Researcher: The target is the hydrogenase maturation factor HypA from the Terrabacteria group: MHELAITEDILTAALDAARRAGARAIRRLHLMLSSASHIEPETVRLHFTLISRGTPAEGAELVFNTRAVEQVCRHCGRVFTATSDLTCPACGAPALPEPADHEMTLEDIDVDVPAERS
The starting design is a 75-residue minibinder: PSTFEVEADTEGEEGEARVFLDGEELGRLPFSSDEFLDEAFDVYLEIVERSGDEELGADAFAALLTAWREWRAAQ

Modelled complex:
């Protein structure tokens, strides 16, 4: 199931970002979902719980925001907001699928940074 | 209480993970398979179903994922 692979890529990106920031833990991930994606937030939460165990991201909160994806119908020319149905609402022609790496993306992380040592 | 074991070769191009529950082999998961994550998740579900222990299933999944991440890093 490609949601698990996408979630793993997001976790990797979040851990890399936290490491570069010198963070000890990730408290929250801000995730952008494409309006054209079939990805369900609750499936992502389950996958994330499993894959994040033993990492600094374990227990982090996931916050989902939806990005509206606009397309121009290749058959009738109508501009429309793409949905997971992947069809033009005016004529029913197929719409373009969202590339896998654009279906859900990491927007930002909230982290814990160690207190300054004396 | 039930126990699991994962045996893995993470350095070979044709490496795989083998997972056992109470000594019974549940699966053999090639790291190069496009379905590795899906199969590892199926192992999680199977362990939970057989043992009734979600934590055990999650621990087995974490072990498989660790081995897979190590294999990917070595390629």
């Amino acid at each position: 199931m490609h949601e698990l692979a996408i979630t793993e890529d997001i976790l990797t990106a979040a851990l890399d970002a936290a490491r570069r920031a010198g963070a000890r833990a990730i408290r929250r991930l801000h995730l952008m979902l494409s309006s054209a994606s079939h990805i369900e937030p609750e499936t992502v939460r389950l996958h994330f719980t499993l894959i994040s165990r033993g990492t600094p991201a374990e227990g982090a909160e996931l916050v989902f925001n939806t990005r509206a994806v606009e397309q121009v119908c290749r058959h009738c020319g109508r501009v429309f907001t793409a949905t997971s149905d992947l069809t033009c609402p005016a004529c029913g022609a197929p719409a373009l699928p969202e590339p896998a790496d654009h279906e859900m993306t990491l927007e930002d992380i909230d982290v814990d940074v160690p207190a300054e040592r004396s | 209480p039930s126990t699991f074991e994962v045996e893995a070769d993470t350095e070979g191009e044709e490496g795989e993970a083998r997972v056992f529950l109470d000594g019974e082999e549940l699966g053999r998961l090639p790291f190069s398979s496009d379905e590795f994550l899906d199969e590892a998740f199926d192992v999680y579900l199977e362990i939970v179903e057989r043992s009734g222990d979600e934590e055990l299933g999650a621990d087995a999944f974490a072990a498989l994922l660790t081995a897979w991440r190590e294999w990917r890093a070595a390629q």
How does it sit on the target?

Modeller: The prediction cannot place it with any confidence. Nothing here is measured in a lab: structures and outcomes are both computed.

Researcher: I'm tempted to drop the binder mutation alanine 67 to glycine. Would that mean missing a better binder?

Modeller: Yes, keep it; it is predicted to bind better and becomes the baseline, the design that the next mutation is made in and compared with. The binder now has a defined placement, yet Gly67, in its second helix, makes no lasting contact with the target. The contacts don't explain the gain.

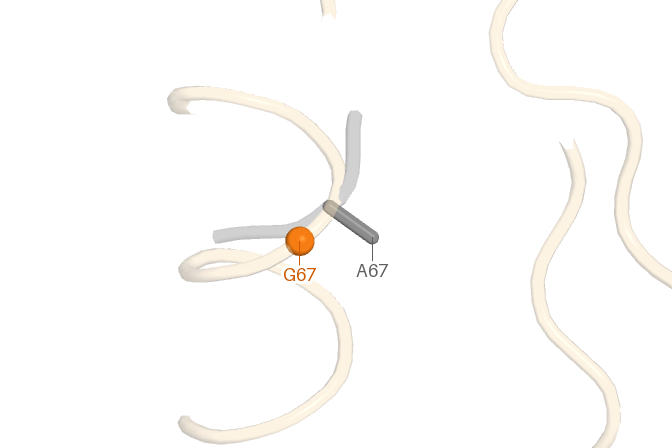
Alanine 67 to glycine, with the old side chain gray and the new residue orange; target residues would be blue, but none is close enough to draw. Each close-up shows one of several predicted models, with close polar atoms joined by dashes; some don't hold up in repeat predictions, and the text doesn't count them.

Researcher: Does arginine 69 to valine make the association less stable?

Modeller: Yes, the modelled association becomes far less stable. Arg69, on the binder's second helix, forms a salt bridge with target Glu8 and a hydrogen bond to the backbone of target Ile51. Valine's short, nonpolar side chain can do neither, which probably explains why this candidate has no reliable placement.

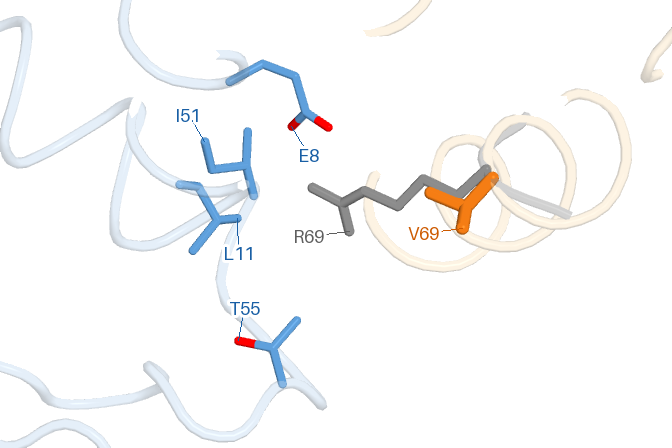
Arginine 69 to valine, overlaid on the baseline pose, with target Glu8, Leu11, Ile51 and Thr55.

Researcher: Would you be able to tell me whether leucine 65 to glutamine damages the interface?

Modeller: Yes, predicted binding suffers badly. Leu65, a turn before Arg69 in the binder, rests against target Ile51. With glutamine the docking becomes uncertain, presumably because a polar amide is a poor partner for that hydrocarbon side chain.

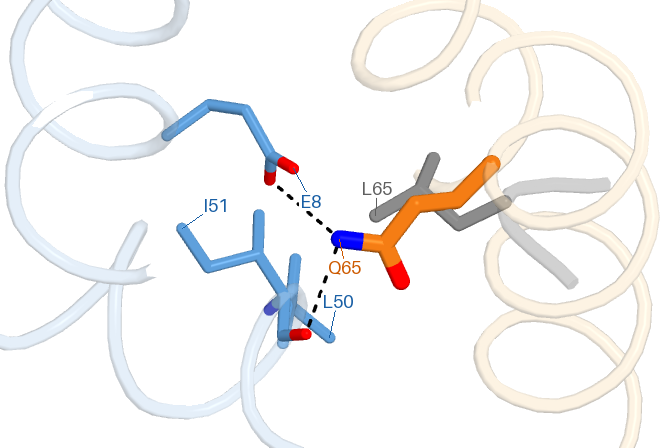
Leucine 65 to glutamine, with target Glu8, Leu50 and Ile51.

Researcher: Does tyrosine 44 to valine leave affinity intact?

Modeller: No, predicted affinity drops steeply. Tyr44 reaches from the binder's first helix to lie against target Leu50. The valine candidate finds no convincing fit, perhaps because its side chain is too short to span the gap that the ring fills.

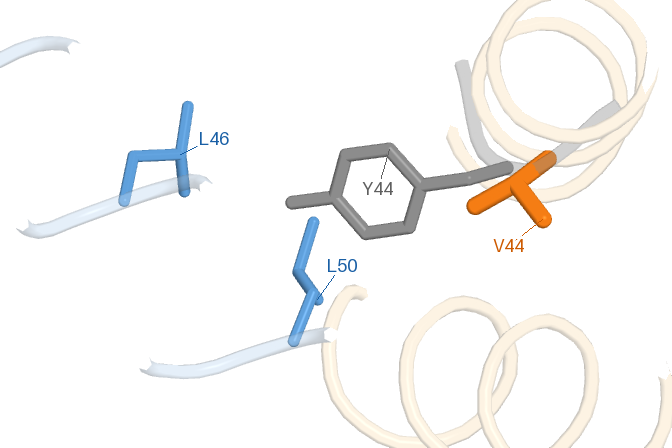
Tyrosine 44 to valine, overlaid on the baseline pose, with target Leu46 and Leu50.

Researcher: Can you tell me whether leucine 37 to valine improves or worsens binding?

Modeller: It greatly worsens computed binding. Leu37, on the binder's first helix, nestles against target Leu4, Ala5 and Glu8, and with valine no clear arrangement emerges. Valine is still hydrophobic, but it is shorter and branches next to the backbone, so reach and shape seem to matter here.

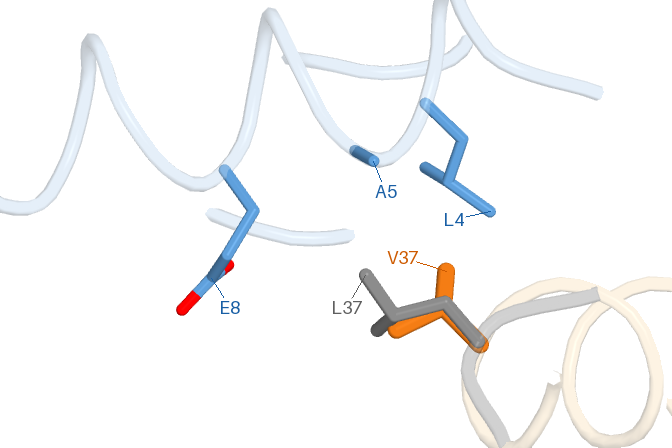
Leucine 37 to valine, overlaid on the baseline pose, with target Leu4, Ala5 and Glu8.

Researcher: Give a verdict on glutamate 54 to tyrosine: tighter, looser, or the same?

Modeller: Much looser, in the prediction. Glu54, early in the binder's second helix, only grazes target Leu50, yet tyrosine leaves the binder without a dependable position. So slight a contact doesn't account for so large a loss.

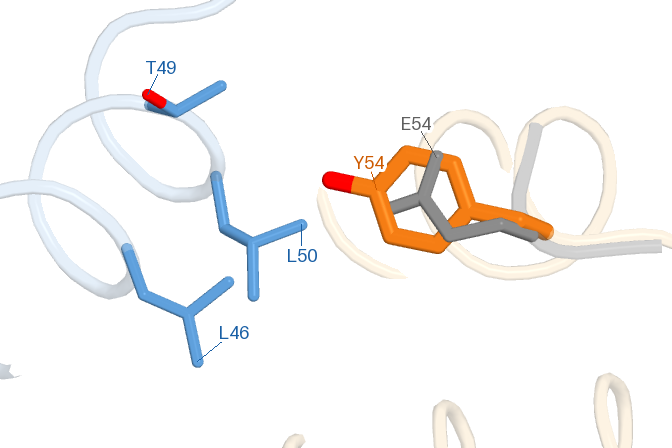
Glutamate 54 to tyrosine, with target Leu46, Thr49 and Leu50.

Researcher: Would I miss a better binder by dropping phenylalanine 41 to isoleucine?

Modeller: No, drop it; predicted binding declines sharply. Phe41, on the binder's first helix, lies among target Met1, Leu4, His47 and Leu50. The isoleucine candidate cannot be placed reliably, which suggests that a branched aliphatic group cannot cover this patch as a broad, flat ring does.

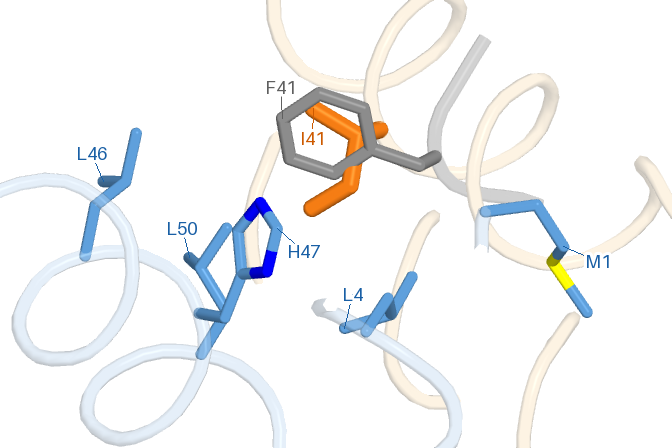
Phenylalanine 41 to isoleucine, with target Met1, Leu4, Leu46, His47 and Leu50.

Researcher: Does phenylalanine 41 to valine destabilize the association?

Modeller: Yes, it is expected to be much less stable. The ring's contacts with target Met1, Leu4, His47 and Leu50 again give way to uncertain docking. Valine is smaller still than isoleucine, so the same reading applies: being nonpolar doesn't appear to be enough.

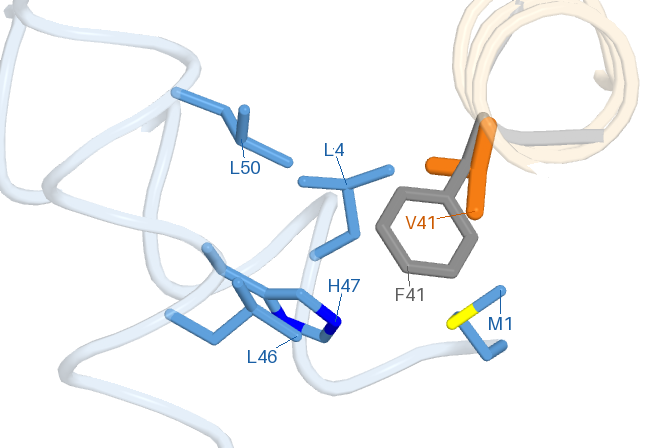
Phenylalanine 41 to valine, overlaid on the baseline pose, with target Met1, Leu4, Leu46, His47 and Leu50.

Researcher: Can you say whether alanine 40 to leucine damages the interface?

Modeller: It doesn't; predicted binding benefits, and Leu40 joins Gly67 in the baseline. Neither alanine nor leucine at this first-helix position keeps in touch with the target, but other contacts shift. Binder Phe41 gains target Leu46 and loses target Leu4, while the backbone of binder Ala58 gains a hydrogen bond to target Arg53. The larger side chain may act indirectly, adjusting how the binder's helices sit.

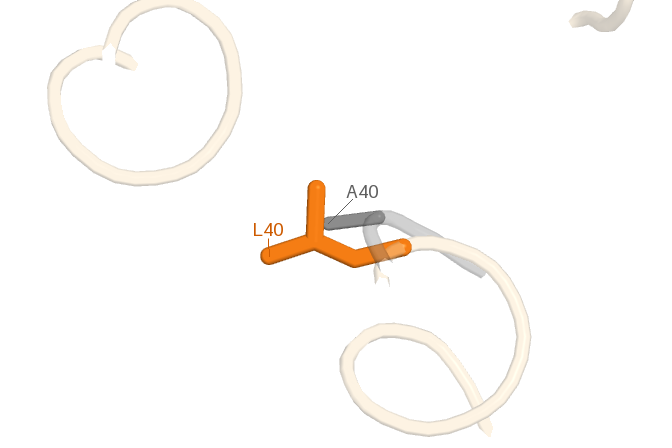
Alanine 40 to leucine, with no target residue near enough to draw.

Researcher: Is affinity intact after glutamate 54 to isoleucine?

Modeller: No, computed affinity falls a long way. Binder Glu54 still just brushes target Leu50, and isoleucine, like tyrosine, leaves the placement unresolved. Both replace a charged, helix-friendly residue with a more hydrophobic one, which might matter, but the contacts offer no explanation.

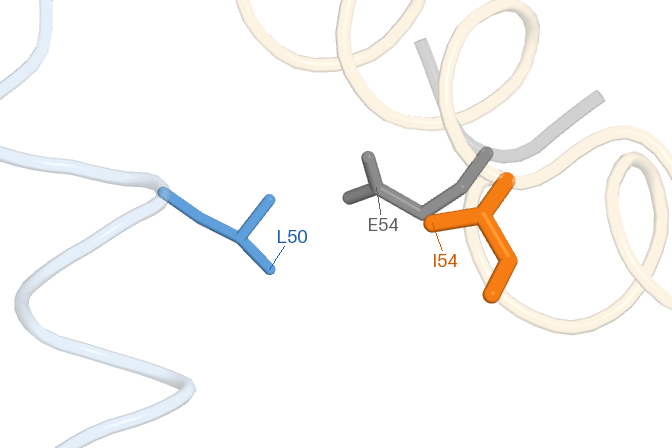
Glutamate 54 to isoleucine, with target Leu50.

Researcher: Does alanine 58 to tyrosine improve or worsen binding?

Modeller: It worsens predicted binding severely. Ala58, on the binder's second helix, sits against target Arg53 and hydrogen-bonds to it through the backbone. With tyrosine there is no trustworthy fit. A bulky ring probably prevents the close approach that a methyl group allows.

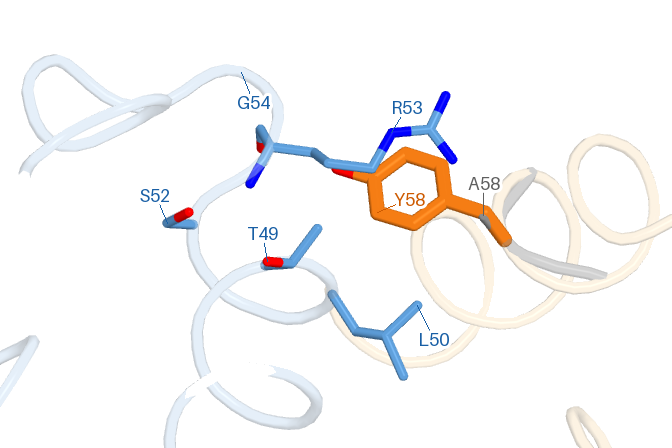
Alanine 58 to tyrosine, overlaid on the baseline pose, with target Thr49, Leu50, Ser52, Arg53 and Gly54.

Researcher: Your verdict on arginine 69 to aspartate: tighter, looser, or the same?

Modeller: Far looser, as modelled, with no settled position on the target. Aspartate cannot reproduce arginine's links to target Glu8 and the Ile51 backbone, and it would bring a negative charge toward that glutamate. Together with the valine result, this points to a need for a long, positive side chain.

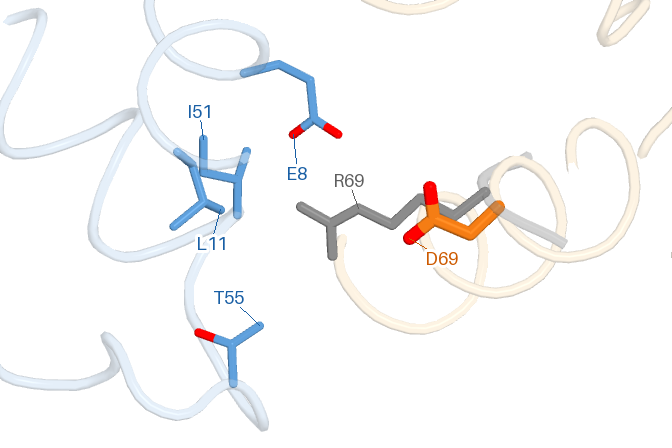
Arginine 69 to aspartate, overlaid on the baseline pose, with target Glu8, Leu11, Ile51 and Thr55.

Researcher: I'm tempted to leave out alanine 58 to proline. Would I be missing a better binder?

Modeller: No, leave it out; expected binding declines heavily. Where alanine lies snugly against target Arg53, proline gives no clear docking. Proline lacks the amide hydrogen used in helical bonding, so it may distort the very stretch of backbone that bonds to the arginine.

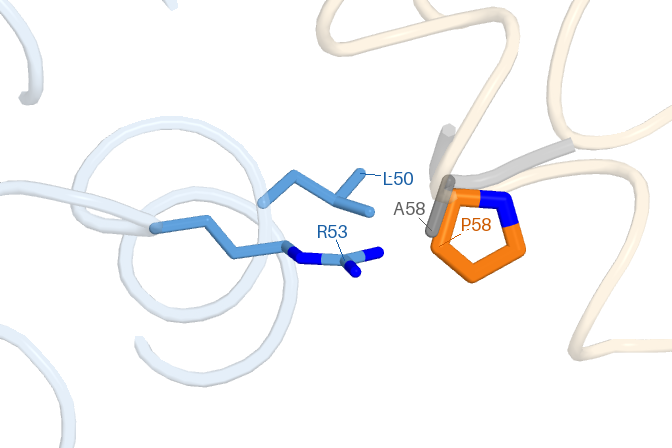
Alanine 58 to proline, with target Leu50 and Arg53.

Researcher: Does phenylalanine 41 to leucine make the complex less stable?

Modeller: Yes, far less stable in the prediction. In the current baseline, Phe41 touches target Met1, Leu46, His47 and Leu50. This candidate still docks, but leucine keeps only His47, and the backbone bond from binder Ala58 to target Arg53 disappears too. As with isoleucine and valine, the aromatic ring's breadth seems to be what is missing.

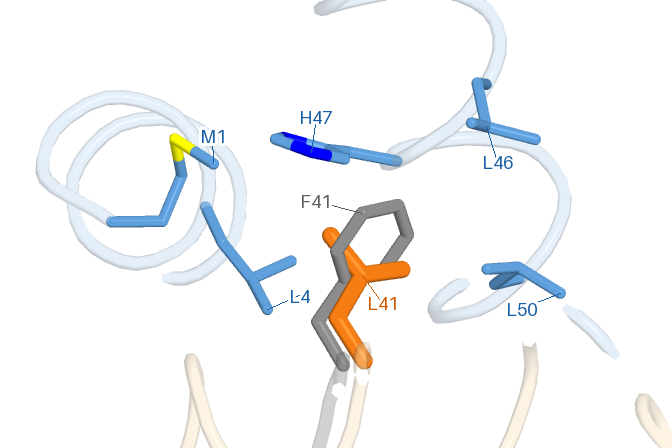
Phenylalanine 41 to leucine, with target Met1, Leu4, Leu46, His47 and Leu50.

Researcher: Could you tell me whether glutamate 55 to histidine harms the interface?

Modeller: Yes, modelled binding suffers greatly. Glu55, on the binder's second helix, makes a salt bridge with target Arg53. Histidine offers no negative charge to pair with it, a plausible reason why the binder's position becomes doubtful.

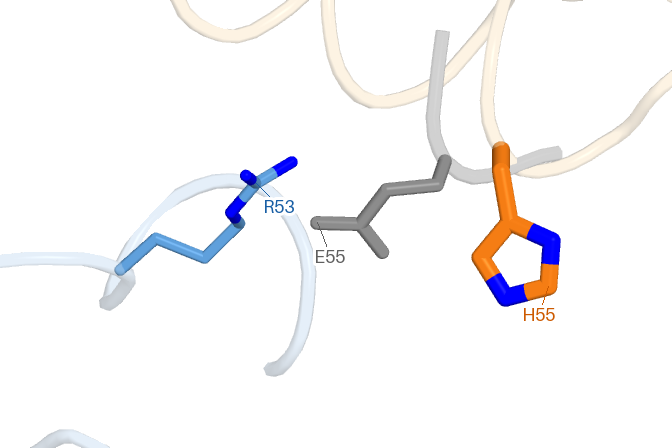
Glutamate 55 to histidine, with target Arg53.

Researcher: Does phenylalanine 61 to tyrosine preserve affinity?

Modeller: No, predicted affinity plunges. Phe61, on the binder's second helix, fits against target Leu4, Leu50 and Ile51. Tyrosine adds only a hydroxyl, yet no reliable complex emerges. That group may crowd this oily patch or be buried without a hydrogen-bond partner.

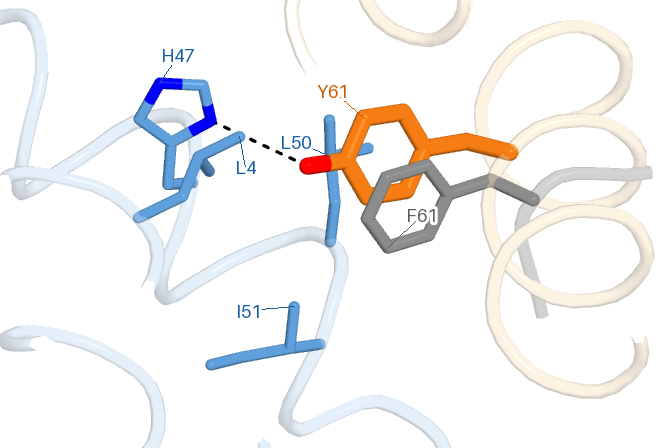
Phenylalanine 61 to tyrosine, with target Leu4, His47, Leu50 and Ile51.

Researcher: Can you tell me whether alanine 62 to serine improves or worsens binding?

Modeller: It improves predicted binding, and Ser62 enters the baseline alongside Leu40 and Gly67. Ala62, on the binder's second helix, has no persistent target contact, whereas serine hydrogen-bonds to target Arg53. The gain likely comes from giving that arginine another polar partner while adding very little bulk.

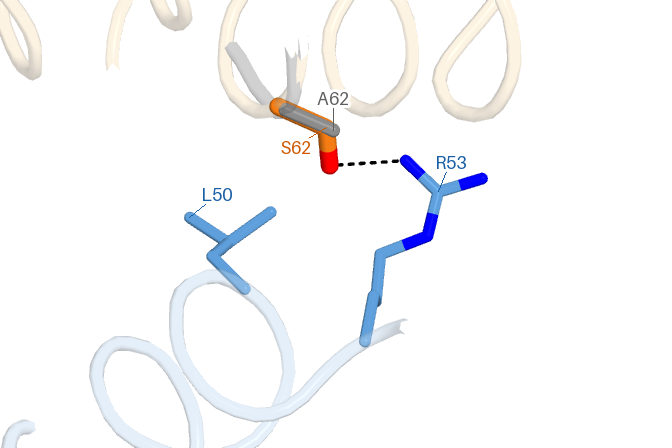
Alanine 62 to serine, with target Leu50 and Arg53.

Researcher: Give a verdict on phenylalanine 61 to leucine: tighter, looser, or the same?

Modeller: Looser, by the prediction, so the baseline keeps Phe61. Its ring meets target Leu4, Leu50 and Ile51, while leucine retains only Leu50. Leucine suits the nonpolar surroundings but appears too small to bridge the whole patch.

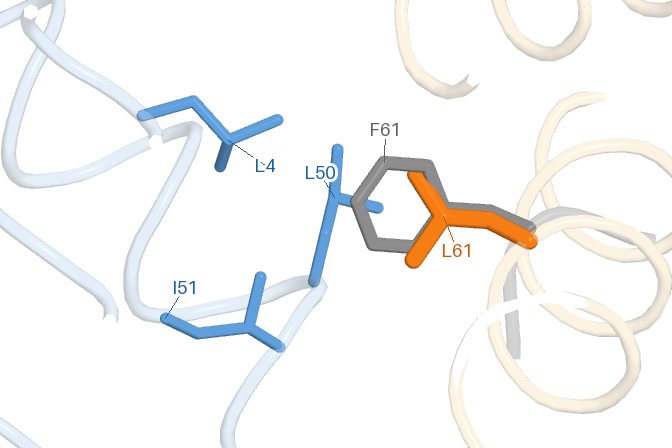
Phenylalanine 61 to leucine, with target Leu4, Leu50 and Ile51.

Researcher: Which design comes out best overall?

Modeller: The one combining alanine 67 to glycine, alanine 40 to leucine and alanine 62 to serine. It is predicted to bind far better than the start, with a confidently modelled interface. Its sequence is: PSTFEVEADTEGEEGEARVFLDGEELGRLPFSSDEFLDELFDVYLEIVERSGDEELGADAFSALLTGWREWRAAQ

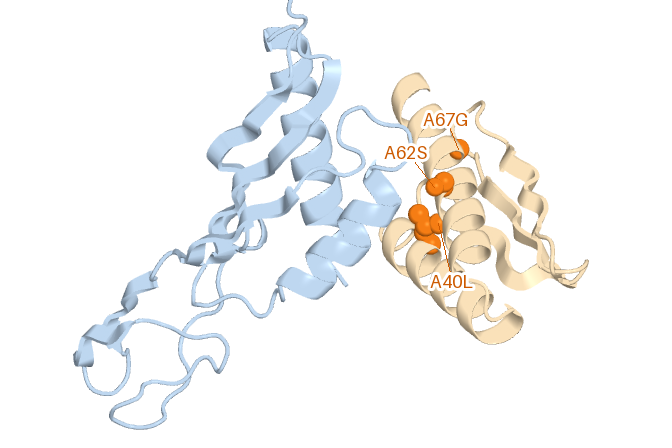
The whole final complex, with the target pale blue, the binder pale orange and the side chains that differ from the start as orange spheres.

Researcher: What does this target want from a binder?

Modeller: The predictions favor a closely fitted hydrophobic centre with polar anchors beside it. On the binder's first helix, Leu37 covers target Leu4 and Ala5, Phe41 covers target Leu46, His47 and Leu50, and Tyr44 also reaches that Leu50. On the second helix, Phe61 spans target Leu4, Leu50 and Ile51, and Leu65 adds a nonpolar contact with that Ile51.

Around target Arg53, they favor acidic and small residues: binder Glu55 for a salt bridge, Ala58 for a close backbone approach and Ser62 for a hydrogen bond. Binder Arg69 supplies the long, positive side chain for target Glu8 and the Ile51 backbone. In the final model, binder Asp59 also pairs with target Arg53, while binder Asp38 and Trp68 touch target Met1 and Glu8 respectively, though no candidate tests those positions. Binder Leu40 and Gly67 are favored without any steady contact of their own.

The predictions argue against smaller side chains at binder positions 37, 41, 44 and 61, added polar groups at 61 and 65, and a bulky ring or proline at 58. They also disfavor giving up the charges at 55 and 69 or, for less clear reasons, replacing binder Glu54 with something more hydrophobic.